Changing a nanobody against a YozE family protein

The binder covered a surface of a gammaproteobacterial YozE family protein made of two helical stretches and their adjoining loops. Leucine, valine and proline side chains lay there among aspartates and lysines. The binder was a 118-residue nanobody, changed one residue at a time, and each step was compared with the best design so far, called the reference. The structures and binding effects below, however believable, were all computed rather than measured.

Target sequence: MNQRKHEPSNFYVWLLKQTDQKSPIGDLAKDVKIDTFFPRAGSSIEPFKKYLMQKSVDSLVIQALEDAWLKYSESNTSEITGLTRP

Starting nanobody: QVQLQESGGGLVQAGGSLRLSCAASAAISSFKYVGWYRQAPGKERAAAAAANSGGVIYAADSVKGRFTISRDNAKNTVYLQMNSLKPEDTAVYYCAARQRFTSFKGYWGQGTQVTVSS

This is the structural model for those sequences.
Amino acid sequence: MNQRKHEPSNFYVWLLKQTDQKSPIGDLAKDVKIDTFFPRAGSSIEPFKKYLMQKSVDSLVIQALEDAWLKYSESNTSEITGLTRP
Amino acid sequence: QVQLQESGGGLVQAGGSLRLSCAASAAISSFKYVGWYRQAPGKERAAAAAANSGGVIYAADSVKGRFTISRDNAKNTVYLQMNSLKPEDTAVYYCAARQRFTSFKGYWGQGTQVTVSS
């Protein structure tokens, strides 16, 4: 059963709503907000991770991205059910 | 121009403790990120522990629970308390003050050697 609301249209839009979090995700979001070249689209973490790796960021930044993707995915019902649906 | 000077490094046995100090020539509160980075021989510089201006603490998984970052704004100094030291903690430790989470741009100290013998 995967009929759940998902208000953010994509990861980028979701991430920009996190700028006020007191966390590594919040700090990532603040930097993304001012980075006009940060990818806006992607169906997986990979384009976002590739972009940050090209900037030669440290591992704490990559961990923040991975944590953000996990939280974004948890706010999306596709991850929650673990059941196969037609 | 901000100058950062590390001190407190040295040789210590495994299981021991050290406290690193980083004295800044300008107010550390003017930077969004202050922290400690380390570079072992043949490896890239990696974050050990950092703090943002709002008090959020960042630590590499390898040092969580063992390293504590703190600051004394009156002395313009950032500290790294290192407990339960392991040989893999051997590195040159650098203090940094930066404005962005996703950039190494900022001020860096010259580094202090920490050597942990088993």
């Amino acid at each position: 059963m995967n009929q759940r609301k998902h208000e953010p249209s994509n990861f980028y839009v979701w991430l920009l709503k996190q700028t006020d979090q007191k966390s590594p995700i919040g700090d990532l979001a603040k930097d993304v907000k001012i980075d006009t070249f940060f990818p806006r689209a992607g169906s997986s973490i990979e384009p976002f991770k590739k972009y940050l790796m090209q900037k030669s960021v440290d591992s704490l930044v990559i961990q923040a991205l991975e944590d953000a993707w996990l939280k974004y995915s948890e706010s999306n019902t596709s991850e929650i059910t673990g059941l196969t649906r037609p | 121009q901000v100058q950062l000077q590390e001190s407190g490094g040295g040789l210590v046995q495994a299981g021991g403790s050290l406290r690193l100090s980083c004295a800044a020539s300008a107010a550390i509160s003017s930077f969004k990120y202050v922290g400690w980075y380390r570079q072992a021989p043949g490896k890239e510089r990696a974050a050990a522990a950092a703090a943002n201006s709002g008090g959020v603490i960042y630590a590499a998984d390898s040092v969580k629970g063992r390293f504590t970052i703190s600051r004394d704004n009156a002395k313009n100094t950032v500290y790294l308390q290192m407990n339960s030291l392991k040989p893999e903690d051997t590195a040159v430790y650098y203090c940094a003050a930066r404005q962005r989470f996703t950039s190494f741009k900022g001020y860096w100290g010259q580094g202090t050697q920490v050597t942990v013998s088993s």

Residues are numbered sequentially along each chain, not by an antibody scheme.

1. Y58R changed a CDR2 tyrosine that lay against the target's P24 and hydrogen-bonded to its D27. It was likely a setback. The arginine formed a salt bridge with D27 and touched the target's P24 and L60, but the charge pair apparently could not make up for a flat ring beside the proline.

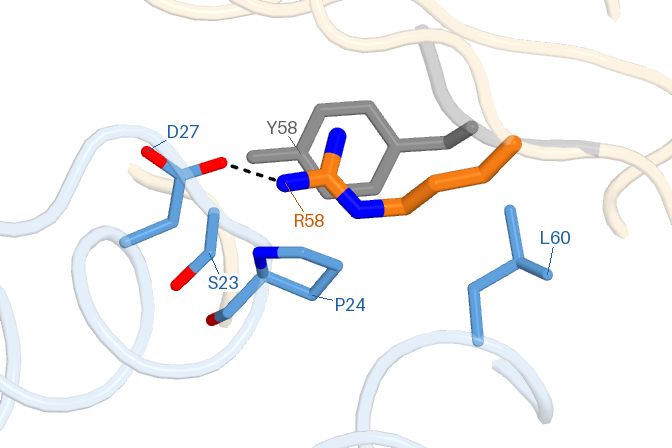
Y58R near the target's S23, P24, D27 and L60, with the old side chain gray, the new one orange and target residues blue. In every panel, a dashed line is a polar contact in that particular model; the description keeps to bonds found in a majority of the models.

2. Y33F removed the hydroxyl from a CDR1 tyrosine that touched the target's D27 and hydrogen-bonded to it. The change seemed to help predicted binding and entered the reference. The ring still met D27, without the hydrogen bond. That aspartate had other polar partners in the binder, so the hydroxyl may not have repaid the cost of shedding its water.

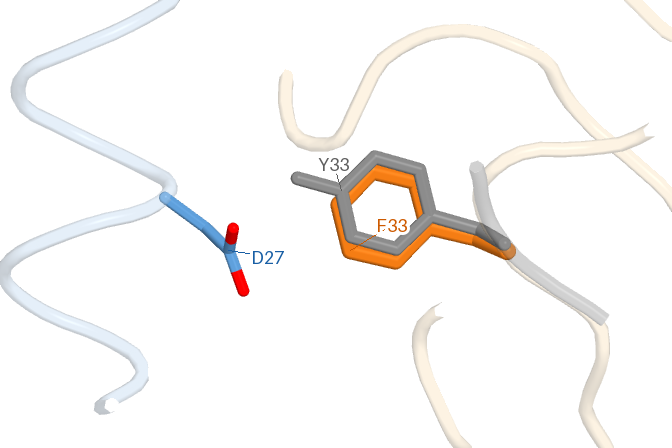
Y33F shown with the target's D27.

3. V56I enlarged a CDR2 valine that rested on the target's K22, S23 and P24. The binding outlook was likely positive, and the change was carried forward. Oddly, the isoleucine made no lasting contact. The pose shifted: the binder's F33 moved from the target's D27 to L60, the binder's I57 met S23 and D27, and its Y58 let go of D27. The gain probably came from this reseating.

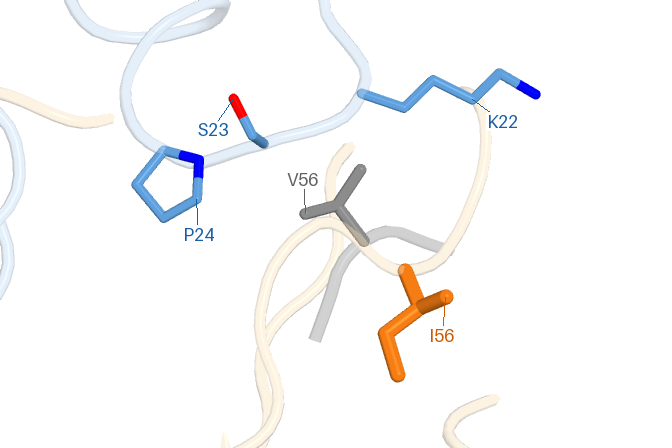
V56I beside the target's K22, S23 and P24.

4. F33L put leucine in place of the CDR1 ring now resting on the target's L60. The short version: likely much worse binding. Leucine only grazed L60. The binder's N52 and I57 also lost contact with the target's D27, and I57 traded S23 for P24. Being hydrophobic was apparently not enough without the ring's reach.

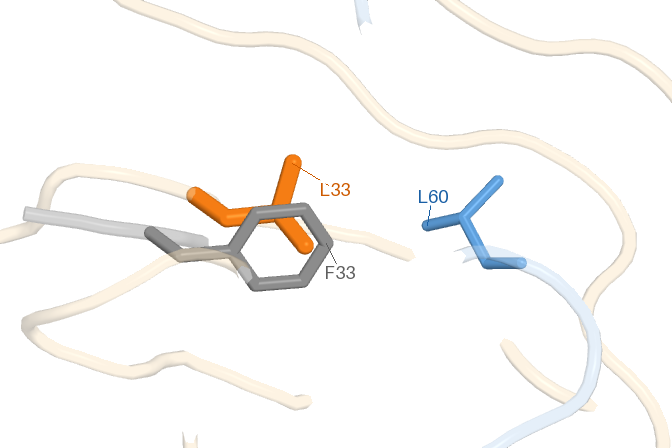
F33L and the target's L60.

5. I57R brought a charge to the CDR2 position that lay against the target's K22, S23 and D27. The variant was dropped, with weaker predicted binding. Arginine found no stable partner, despite the chance of pairing with D27. The pose moved, and the binder's F33 left the target's L60 while its R100 left D31. A long, flexible side chain seemed a poor substitute for isoleucine's compact surface.

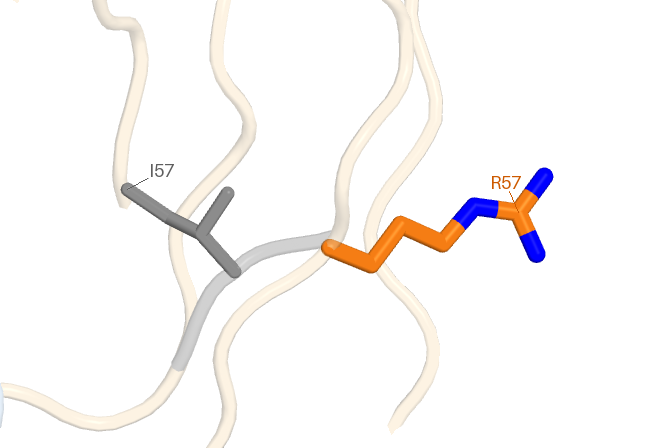
I57R, with the old binder laid onto the new pose.

6. R98I replaced the CDR3 arginine that formed a salt bridge with the target's D58. It sharply lowered predicted affinity. The modelled complex had no dependable pose, so no new contacts could be read from it. Isoleucine cannot pair with a carboxylate, which suggested that the salt bridge helped anchor the binder.

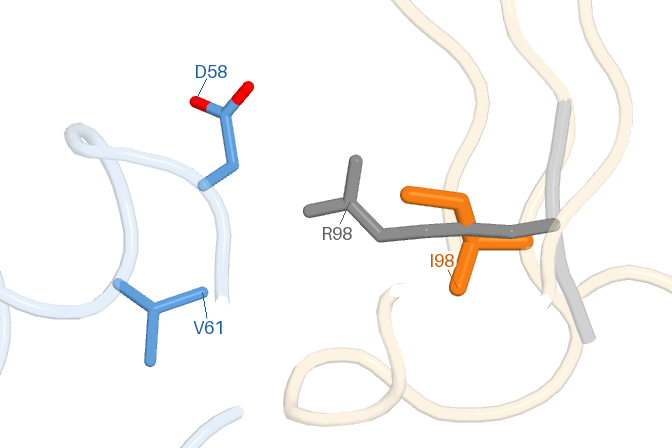
R98I near the target's D58 and V61.

7. R98T tried a small polar residue in place of the same arginine, the partner of the target's D58. It was likely a major setback. Threonine held no consistent contact, presumably being too short and lacking the charge. The binder's F104 gained a backbone hydrogen bond to D58, but its F33 came off the target's L60 and its N52 drew back from D27.

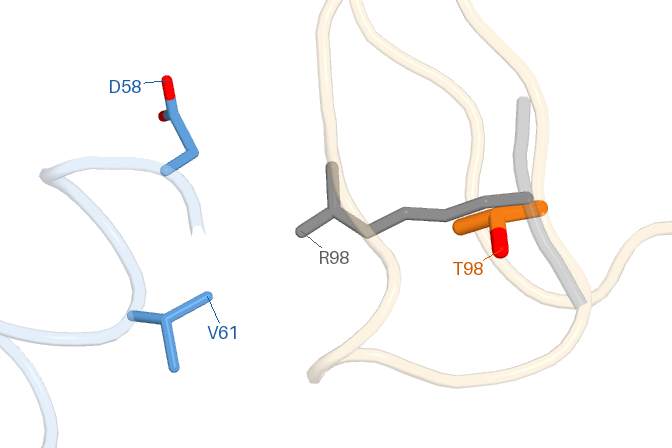
R98T with the target's D58 and V61.

8. I57T kept a branched side chain but made it smaller and polar, where isoleucine had touched the target's K22, S23 and D27. This seemed to hurt predicted binding. Threonine kept none of those contacts, and in the shifted pose the binder's F33 lost the target's L60 and its F101 lost P24. Isoleucine's nonpolar bulk may have helped seat residues well beyond its own loop.

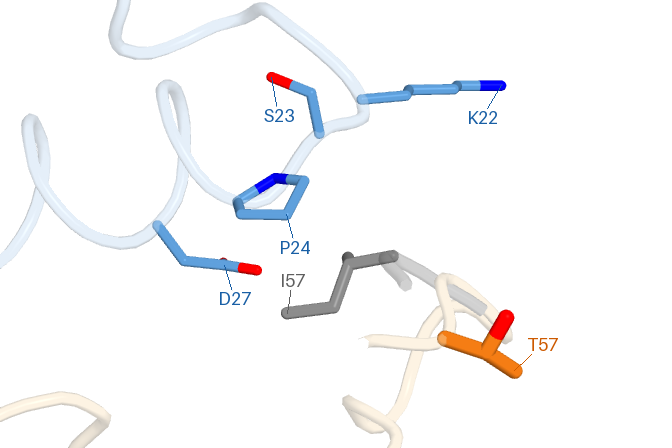
I57T beside the target's K22, S23, P24 and D27.

9. N52S shortened a CDR2 asparagine that sat against the target's D27 and hydrogen-bonded to it. The binding outlook was likely negative. Serine just brushed D27. It can donate a hydrogen bond too, but it probably lacked the length to make this one.

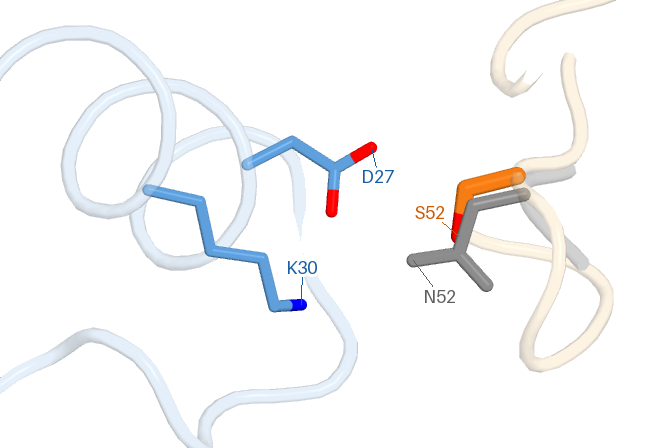
N52S near the target's D27 and K30.

10. R98Y offered the target's D58 a large side chain with a hydroxyl in place of its arginine partner. In short, binding was likely much worse. Tyrosine did touch D58 and hydrogen-bond to it, and the binder's F104 gained contact with the target's K55. Reaching the aspartate with a neutral donor was apparently no substitute for a charge pair.

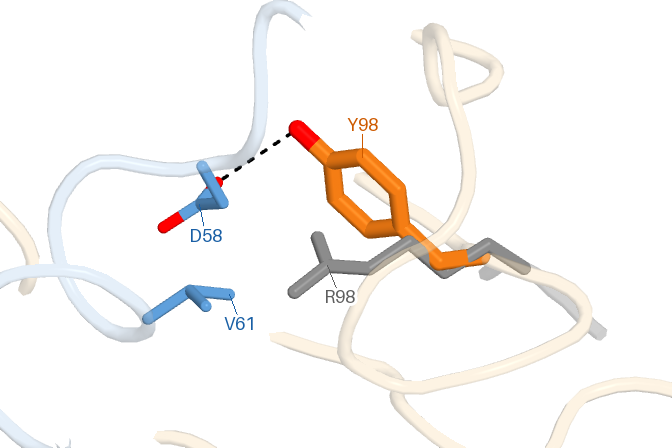
R98Y alongside the target's D58 and V61.

11. I57V trimmed one carbon from the isoleucine lying against the target's K22, S23 and D27. The variant was set aside, as it was predicted to bind far worse. Valine made no persistent contact and the pose shifted, bringing the binder's I56 to K22 and restoring the hydrogen bond from its Y58 to D27. Isoleucine's exact shape seemed to matter, though the contacts did not explain why valine fared worse than threonine.

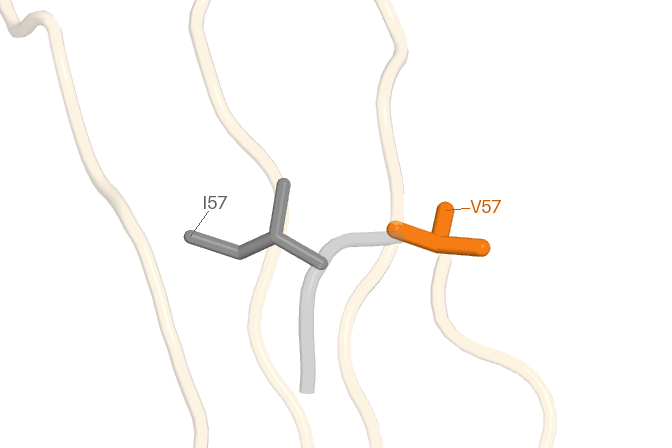
I57V, with the old binder superimposed on the new pose.

12. G54S added a side chain to a CDR2 glycine that only skimmed the target's K22. It cut predicted affinity steeply. Serine had no regular contact, and the binder moved, taking its F33 off the target's L60, its N52 off D27 and its I57 off S23. Glycine allows backbone angles that other residues resist, so the loop's shape may have depended on it.

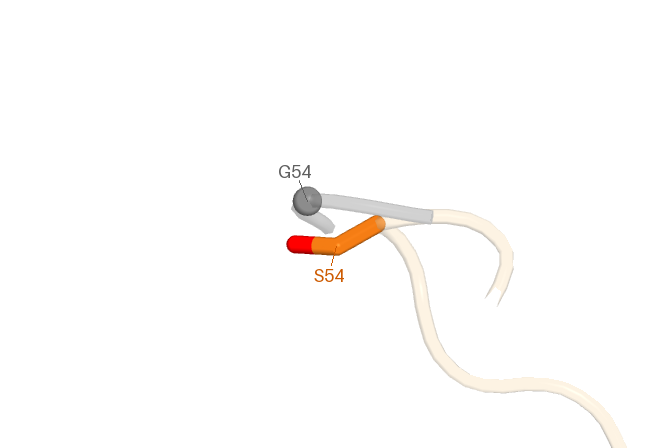
A close view of G54S in the binder.

13. R98K kept the positive charge that paired with the target's D58. It was likely a setback, though a milder one than the earlier changes at this position. Lysine preserved the salt bridge, which supported the idea that charge mattered here. Arginine's remaining advantage may have come from its broad guanidinium group, which can engage both oxygens of a carboxylate.

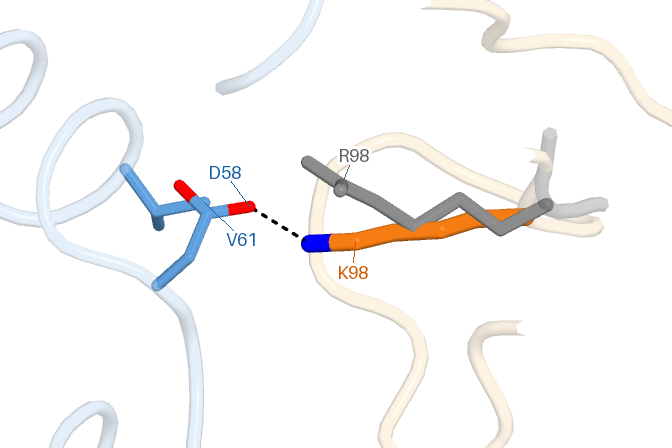
R98K close to the target's D58 and V61.

14. N52K put a positive charge where asparagine had hydrogen-bonded to the target's D27. It seemed to hurt predicted binding badly. Lysine formed a salt bridge with D27 but also came close to the target's K30, another positive charge. The binder's F33 lost the target's L60, and its I57 lost S23 and D27. Repulsion and extra length probably outweighed the new pairing.

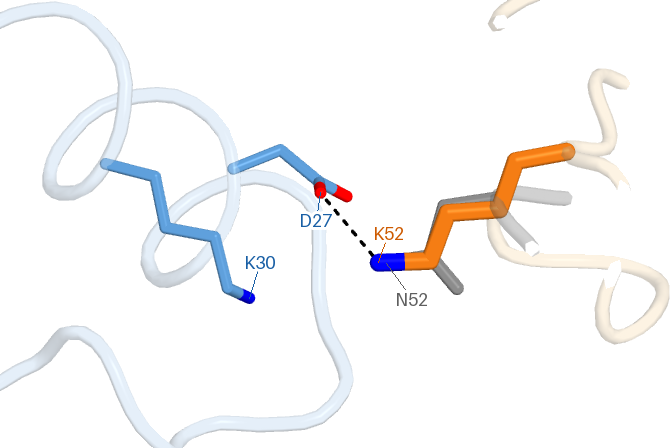
N52K with the target's D27 and K30.

15. F101V shrank a CDR3 phenylalanine that nestled among the target's P24, D27, L28, L60, V61 and A64, with its backbone hydrogen-bonded to D31. The binding outlook was likely very negative. No reliable placement of the binder emerged. Valine was presumably too small to fill this mostly hydrophobic site between the helical stretches.

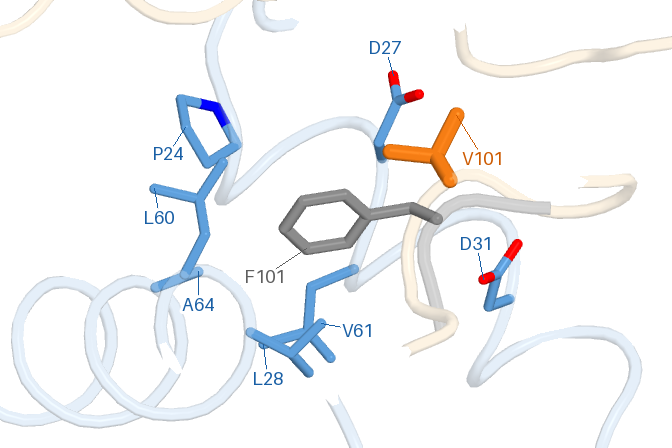
F101V laid onto the earlier design's pose, among the target's P24, D27, L28, D31, L60, V61 and A64.

16. F104P swapped another CDR3 phenylalanine, which by then touched only the target's S56, for proline. The short version: likely better binding, so it joined the reference. Proline settled against the target's K55. The aromatic ring had apparently contributed little, and proline may have stiffened the loop in a useful shape, although the contacts alone could not show that.

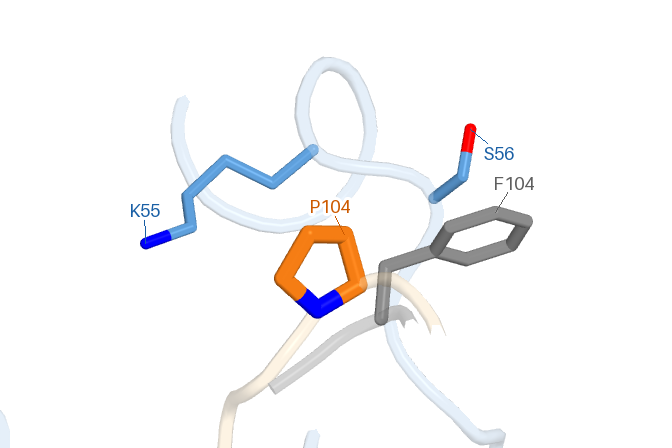
F104P next to the target's K55 and S56.

17. R98N placed a neutral amide where, in the new reference, arginine both lay against the target's D58 and formed a salt bridge with it. The variant was dropped, with far weaker predicted binding. Asparagine did not stay in touch with the target. Like threonine, it seemed to lack both the reach and the charge.

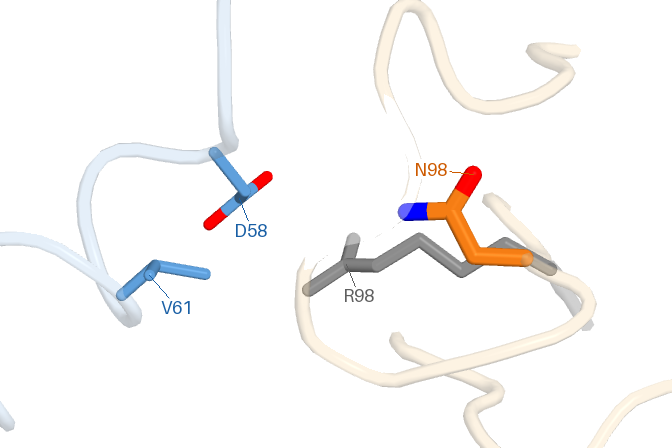
R98N near the target's D58 and V61.

18. F101L tried a hydrophobic residue larger than valine in place of the ring surrounded by the target's P24, D27, L28, L60, V61 and A64. It greatly reduced predicted affinity. Leucine kept P24, D27, V61 and the backbone hydrogen bond to D31, but missed L28, L60 and A64. The binder's R98 also sat less snugly against the target's D58. The site appeared to need the full ring.

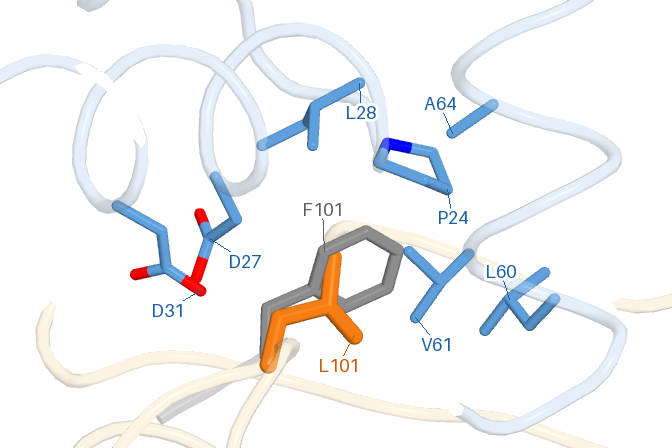
F101L among the target's P24, D27, L28, D31, L60, V61 and A64.

19. I57T was tried again, now alongside the binder's P104, with isoleucine still touching the target's K22, S23 and D27. It was likely a severe setback, larger than in step 8. Threonine again made no lasting contact. The binder's Y58 regained the target's D27, but its F33 lost L60, its F101 lost P24 and its R98 loosened against D58. The need for isoleucine apparently held with the altered CDR3.

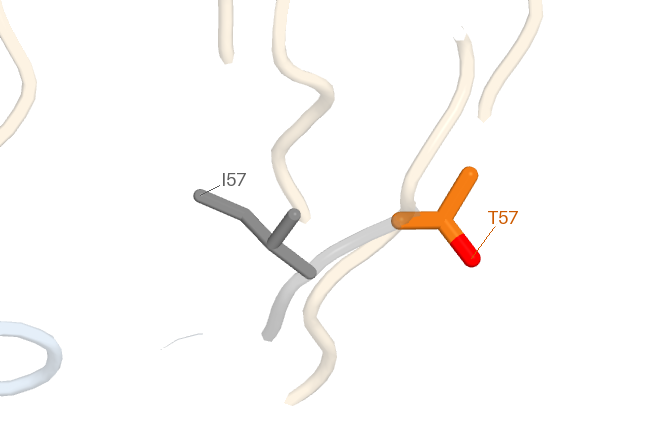
I57T, with the old binder overlaid on the new pose.

The best design was the reference from step 16, carrying Y33F, V56I and F104P. It was predicted to bind far better than the starting nanobody, and its interface was modelled with confidence.

Final nanobody: QVQLQESGGGLVQAGGSLRLSCAASAAISSFKFVGWYRQAPGKERAAAAAANSGGIIYAADSVKGRFTISRDNAKNTVYLQMNSLKPEDTAVYYCAARQRFTSPKGYWGQGTQVTVSS

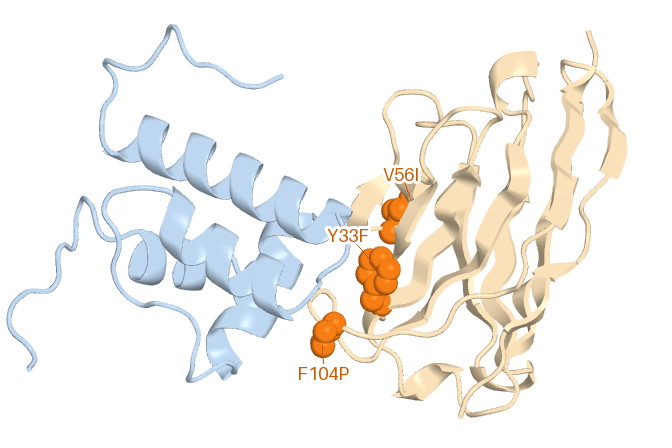
The whole final complex, with the target pale blue, the binder pale orange and side chains that differ from the start as orange spheres.

For this target, the predictions favored two anchors in CDR3: phenylalanine at binder position 101, filling the site lined by the target's P24, L28, L60, V61 and A64, and arginine at 98, paired with the target's D58. The binder's R100 and T102 met the target's D31, and its framework Y37 hydrogen-bonded to D58, but these were never varied.

Around the anchors, the predictions favored phenylalanine at binder position 33 against the target's L60, a neutral asparagine at 52 bonded to D27, and isoleucine at 57 against K22, S23 and D27. Tyrosine at 58, beside the target's P24, was preferred in its one early comparison. Glycine at 54, isoleucine at 56 and proline at 104 seemed to help mainly through loop shape or pose.

The predictions argued against shrinking the hydrophobic side chains at binder positions 33, 57 and 101, replacing the arginine at 98, or adding positive charge to CDR2 near the target's D27, where even a new salt bridge came with weaker computed binding.